# Designing a minibinder against a DUF6634 family protein

The target is a DUF6634 family protein from Phyllobacteriaceae.

Target sequence: GSLPEELAGVEPPILDRWAPAFGNNVFLVGLSTGHPKLIGENRLISTSELMLVSEDQTWARTLSRWYRLGREVSRTELDG

Starting binder: SSLRFRISEGEEPDTYRIEIDDEVRELTREEVLELVRRALENDNFLLPHVLVALFKRQRFGDFGEEIASIVREYMRERGLEDFSFF

Modelled complex:
Amino acid sequence: GSLPEELAGVEPPILDRWAPAFGNNVFLVGLSTGHPKLIGENRLISTSELMLVSEDQTWARTLSRWYRLGREVSRTELDG
Amino acid sequence: SSLRFRISEGEEPDTYRIEIDDEVRELTREEVLELVRRALENDNFLLPHVLVALFKRQRFGDFGEEIASIVREYMRERGLEDFSFF
């Protein structure tokens, strides 16, 4: 889907090789680049609660911030 | 299909129901630790990280921190100490 207007001119962090995790609430895990607090490239993080994901899975909103989504992690990547 | 992770209490005391994609296992505390160690041996840091996050967020006592300590030790031994997961 289209990028929300409030995201225009903002460079959200990229979350690559992501997957949803289902605890008391839903959050994302993945490899972060450009996170304002969790500094580093391809840094393994977990997000705050997931609020929205675009239909084409190119962006997401958590309680804390927007993320540009890369590729979903695959089972083969998990098994190493 | 999308890979997904879920944890809940198992049917027996001190067991946990762990769902990874379409695979569901009911594991004891020790079996969870072995799962983590095997993942690390195969350079799979995602699964241990997810387990730490889920166990901590669902407040299963100190178990989340116990898992996190194992992960940190393995990363330190491999020179990856700058990865801050938790």

All structures here, and all verdicts on whether binding rises, falls or holds, are computed rather than measured.

## 1. R4N/A53G

Problem: Binder R4 rests against target F22, and binder A53 against target F27. What does R4N/A53G do?

Solution: The result is a large predicted loss, with no reliable binding geometry. Both substitutions trim side chains that meet aromatic rings, and glycine may also loosen the binder's second helix. Either could be responsible.

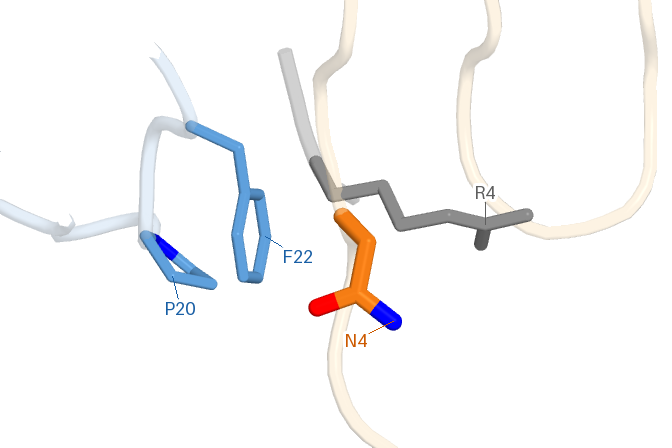
R4N near target P20 and F22, with the old side chain gray, the new one orange and target residues blue. Each close-up shows one of several predicted models, with close polar atoms joined by dashes; the text goes by what most predictions agree on, which may be fewer bonds.

## 2. L3M/L47W

Problem: Binder L3 lies against target V73, R75 and L78, while binder L47 only grazes that same L78. How does L3M/L47W fare?

Solution: It ranks far worse, and the complex cannot be modelled with confidence. Tryptophan may be too bulky here, or flexible methionine may fit less snugly than leucine.

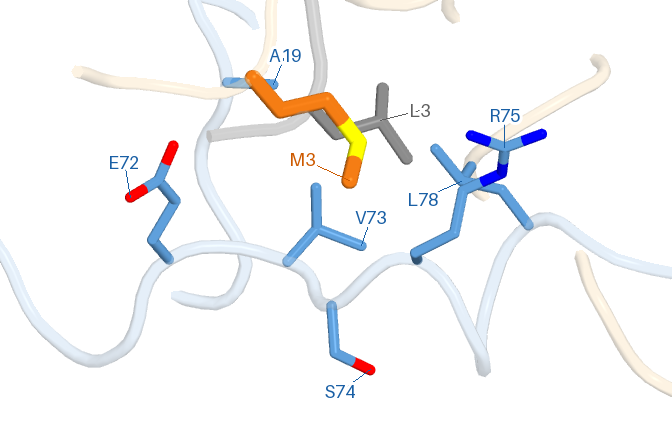
L3M with target V73, R75 and L78.

## 3. R57E/S84G

Problem: Binder R57 contacts target F27 and hydrogen-bonds to N24, S46 and T47. Binder S84 just brushes target R43 and L44. What follows from R57E/S84G?

Solution: Predicted affinity is essentially unchanged. E57 gives up target S46 and T47 but keeps F27 and hydrogen-bonds to N24 and N25, while G84 stays peripheral. The new bonds may offset the old, despite the reversed charge.

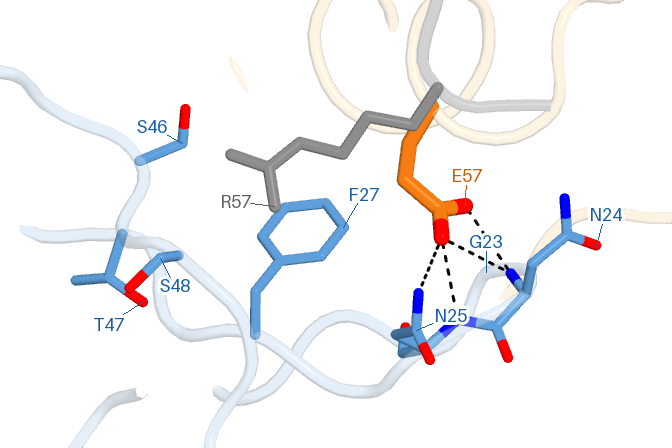
R57E with target N24, N25, F27, S46 and T47.

## 4. I7V

Problem: Binder I7, in the first strand, makes only glancing contact with target F22. Does I7V matter?

Solution: This variant is a better predicted binder and becomes the parent sequence. V7 still only skims target F22, and binder N42 gains a contact with target G80. Valine suits strands, but the contacts offer no clear explanation.

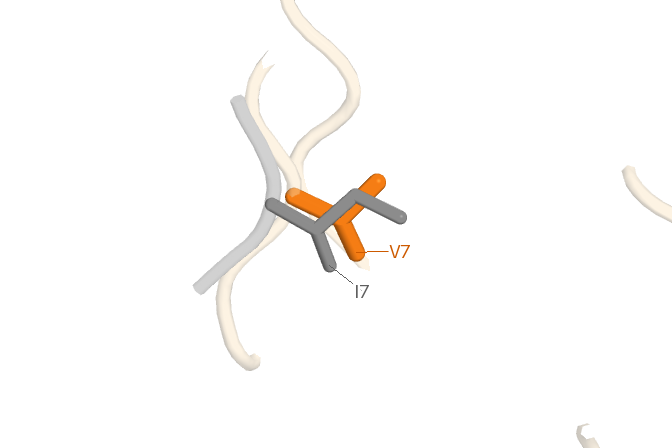
I7V, with no target residue close enough to be drawn.

## 5. E23Q/R57Q

Problem: Binder E23 forms a salt bridge with target R75, and binder R57 hydrogen-bonds to target N24, S46 and T47. What happens with E23Q/R57Q?

Solution: Predicted affinity decreases. Neutral Q23 hardly reaches target R75, while Q57 bonds to target N24 and N25, much as E57 did. Since that earlier rearrangement was tolerated, the missing salt bridge is the likelier cause.

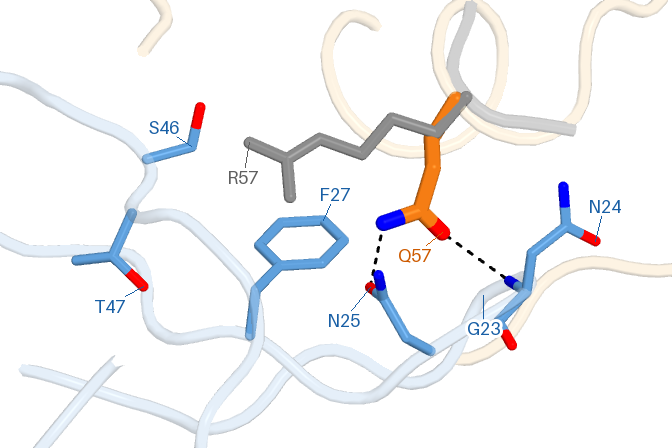
R57Q with target N24, N25, F27, S46 and T47.

## 6. E23D/L54F

Problem: Binder E23 pairs with target R75, and binder L54 sits against target A21 and F27. How does E23D/L54F compare with the parent sequence?

Solution: It is predicted to destabilize the complex severely, leaving no dependable pose. Aspartate keeps the charge but may be too short for the bridge, and phenylalanine may crowd target F27. Their effects cannot be separated.

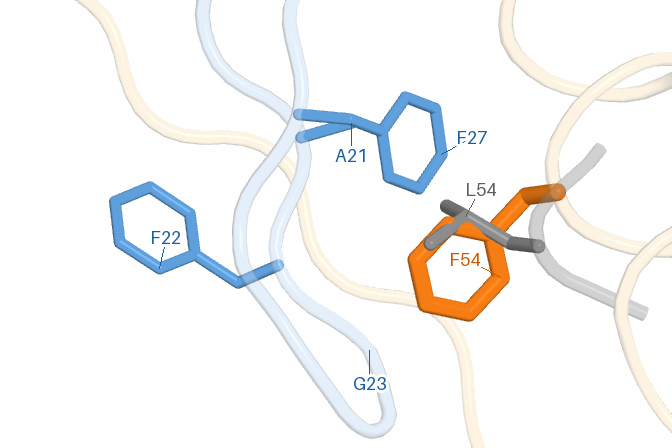
L54F with target A21, F22, G23 and F27.

## 7. L3M/L54A

Problem: Binder L3 touches target V73, S74, R75 and L78, and binder L54 touches target A21 and F27. What is the effect of L3M/L54A?

Solution: The variant is a much poorer predicted binder, with an uncertain placement. Alanine may leave a gap beside target F27. However, L3M has now appeared in two large losses, so it is also a suspect.

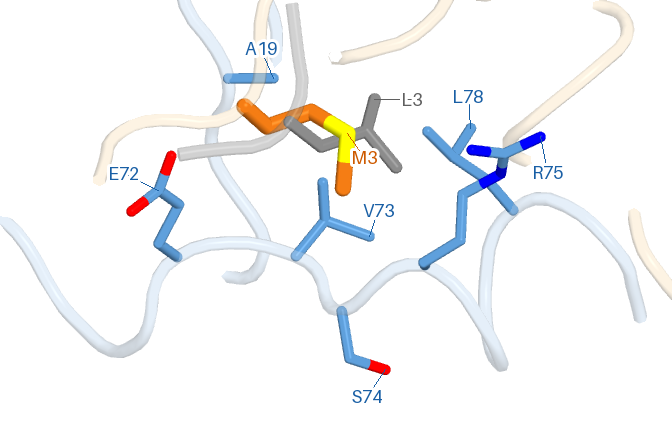
L3M with target V73, S74, R75 and L78.

## 8. F5Y/L47G

Problem: Binder F5 nestles against target A19, A21 and L78, and its backbone hydrogen-bonds to the backbones of P20 and F22. Binder L47 grazes target L78. Where does F5Y/L47G land?

Solution: It ranks far below the parent sequence, and no trustworthy complex emerges. Tyrosine may push a hydroxyl into a nonpolar patch, while glycine could weaken the helix.

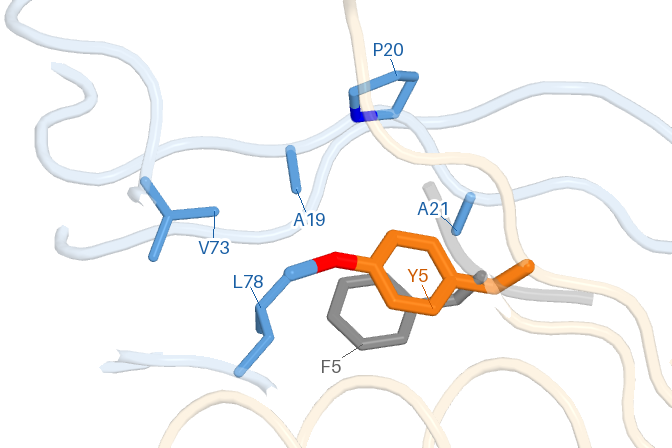
F5Y with target A19, P20, A21 and L78.

## 9. F5Y/L46W

Problem: Binder F5 meets target A19, A21 and L78, and binder L46 fits against target V29, V73 and L78. What comes of F5Y/L46W?

Solution: Predicted affinity drops sharply, and the binding mode is unresolved. Both substitutions add bulk around target L78, where room may be limited. F5Y is common to this loss and the last, though it is never tested alone.

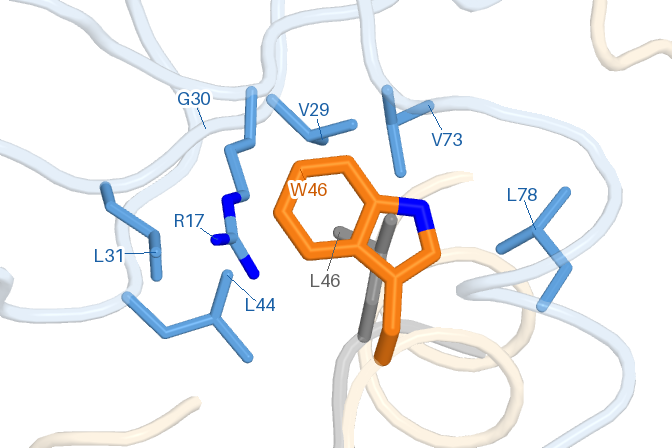
L46W with target V29, L44, V73 and L78.

## 10. Q58R/S84A

Problem: Binder Q58 lies against target G23, and in the parent sequence binder S84 hydrogen-bonds to target R43. What does Q58R/S84A change?

Solution: The pair gives a predicted loss. R58 keeps target G23 and adds a hydrogen bond to N24, but A84 has no lasting target contact, and binder N42 leaves target G80. The lost serine bond, or the cost of confining a charged arginine, may outweigh the new bond.

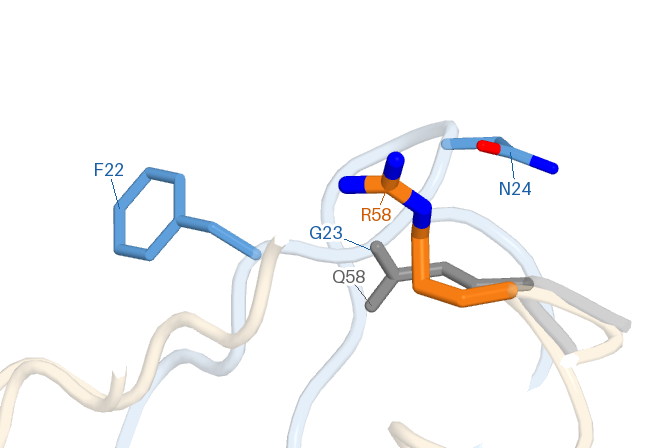
Q58R with target F22, G23 and N24.

## 11. V50A/Q58M

Problem: Binder V50 contacts target V29, and binder Q58 contacts target G23. How does V50A/Q58M perform?

Solution: Predicted affinity increases, and both substitutions join I7V in the parent sequence. A50 still meets target V29, and M58 lies along target G23 and N24. Binder F5 now reaches target V29 too, and binder V7 forms a backbone hydrogen bond with target F22.

A smaller residue at 50 may let the strand settle closer, while methionine offers the target loop an uncharged, flexible surface. Neither can be credited separately.

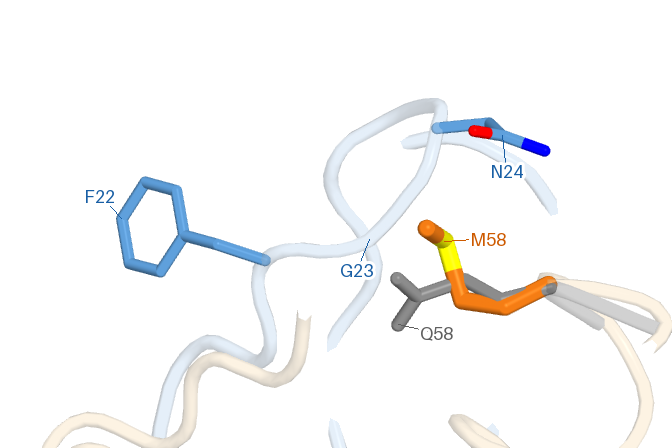
Q58M with target F22, G23 and N24.

## 12. F86Q

Problem: Binder F86, the final residue, has no persistent contact with the target. What does F86Q bring?

Solution: The variant ranks about level, so the parent sequence stays. Q86 picks up a contact with target L38, but a touch from a presumably mobile chain end seems to count for little.

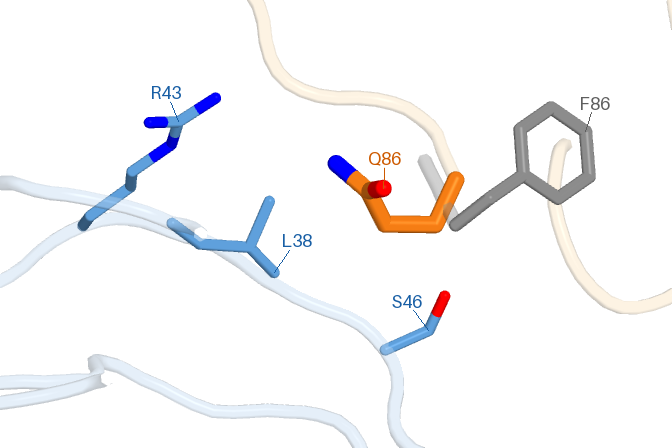
F86Q with target L38, R43 and S46.

## 13. H49Y/L54V

Problem: Binder H49 contacts target V29, L44 and I45 and hydrogen-bonds to the backbone of I45 and S46. Binder L54 touches target A21, F22 and F27. What is the verdict on H49Y/L54V?

Solution: The pair is predicted to stabilize the complex and is carried forward. Y49 lies across target L44, I45 and S46 without histidine's hydrogen bonds, and V54 touches only target F27. Elsewhere, binder L3 gains a backbone hydrogen bond to target E72, and binder I20 meets target D79.

The broader ring may cover the target strand better, and valine may keep enough bulk against F27 without crowding it. Their individual shares are unknown.

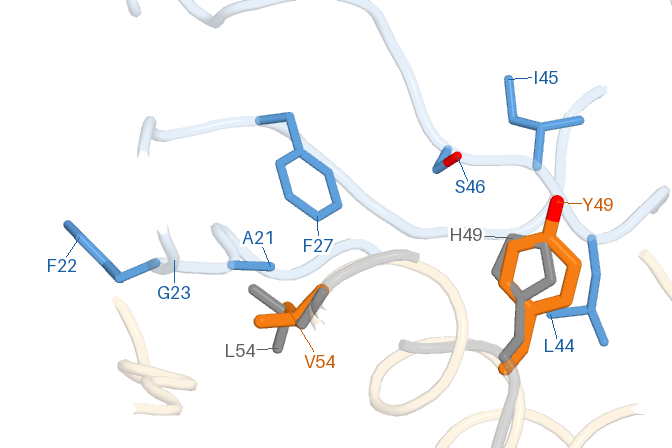
H49Y/L54V with target A21, F22, F27, L44, I45 and S46.

## 14. R57Q

Problem: Binder R57 still rests on target F27 and bonds to N24, S46 and T47. What does R57Q do alone?

Solution: Predicted affinity holds steady, and the parent sequence keeps arginine. Q57 retains target F27 and N24 and trades S46 and T47 for N25. A long polar side chain apparently suffices, which further implicates E23Q in variant 5.

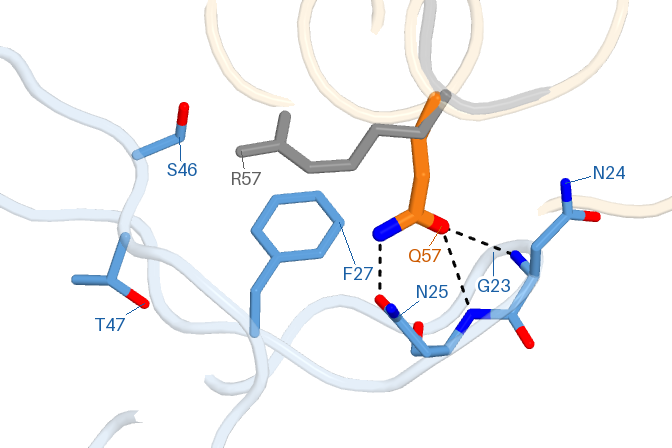
R57Q with target N24, N25, F27, S46 and T47.

## 15. Y49F/F86Q

Problem: Binder Y49 covers target L44, I45 and S46, and binder F86 now brushes target S46. How does Y49F/F86Q rank?

Solution: It ranks far worse, although F49 keeps those contacts and adds target V29, and Q86 forms a backbone hydrogen bond with target S46. Binder R25 also comes near target R75, a possible charge repulsion. F86Q was neutral in an earlier parent sequence, so suspicion falls on Y49F or the combination.

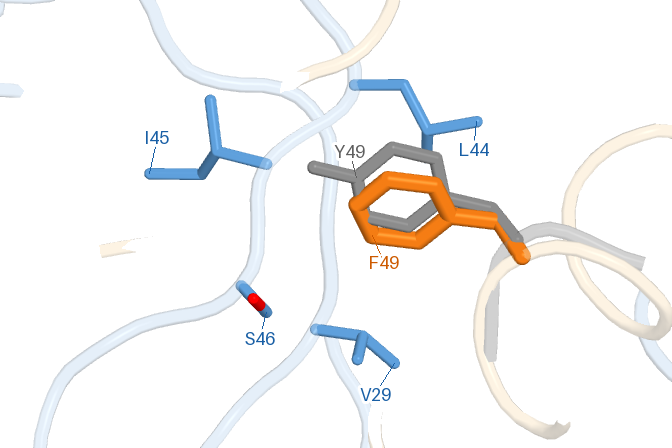
Y49F with target V29, L44, I45 and S46.

## 16. Y49F/R57Q

Problem: Binder Y49 spans target L44, I45 and S46, while binder R57 bonds to target N24, S46 and T47. What results from Y49F/R57Q?

Solution: This is a poorer predicted binder. F49 touches the same residues as tyrosine, and Q57 again shifts toward target N25. R57Q alone was neutral in this parent sequence, which points to the missing hydroxyl at 49, though the contacts do not show why it matters.

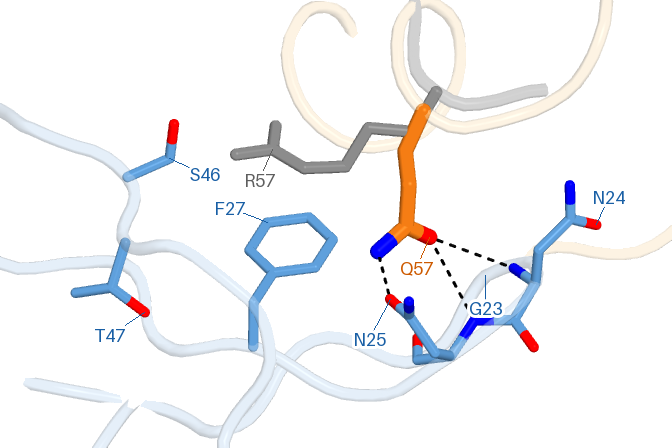
R57Q with target N24, N25, F27, S46 and T47.

## What the predictions favor

The best design is variant 13, carrying I7V/H49Y/A50 in place of V50, along with L54V/Q58M. It ranks far above the starting binder and has a confidently predicted interface.

Final sequence: SSLRFRVSEGEEPDTYRIEIDDEVRELTREEVLELVRRALENDNFLLPYALVAVFKRMRFGDFGEEIASIVREYMRERGLEDFSFF

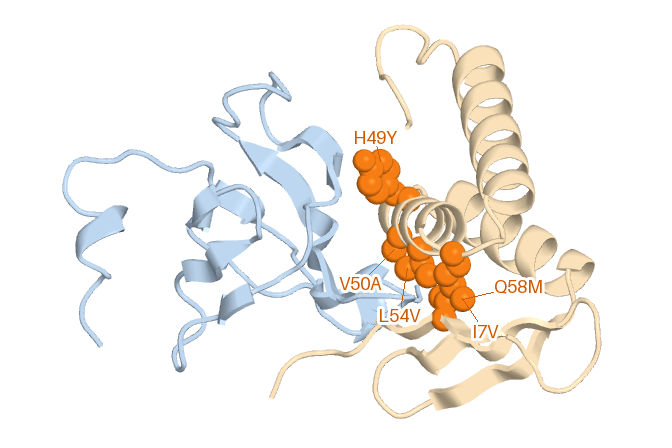
The final complex, with the target pale blue, the binder pale orange and side chains that differ from the start as orange spheres.

The predictions favor a binder strand whose backbone pairs with target P20 and F22, through phenylalanine at binder position 5 and valine at 7. Leucines at binder positions 46 and 47 join F5 around target L78, and leucine at 3 lies against target R75.

Along the second helix, the preferred combination is tyrosine at 49 over target L44 to S46, and small nonpolar residues at 50, 53 and 54 facing target V29 and F27. Just beyond, methionine at 58 meets target N24.

Glutamate at binder position 23 is worth keeping for its salt bridge to target R75. Position 57 accepts several long polar side chains, and position 86 appears to contribute little.

The things to avoid are losing the charge at 23 or the hydroxyl at 49, adding bulk around target L78 or at 54, placing glycine in the second helix, and using methionine at 3 or alanine at 54. These warnings rest on paired substitutions, so each remains an inference.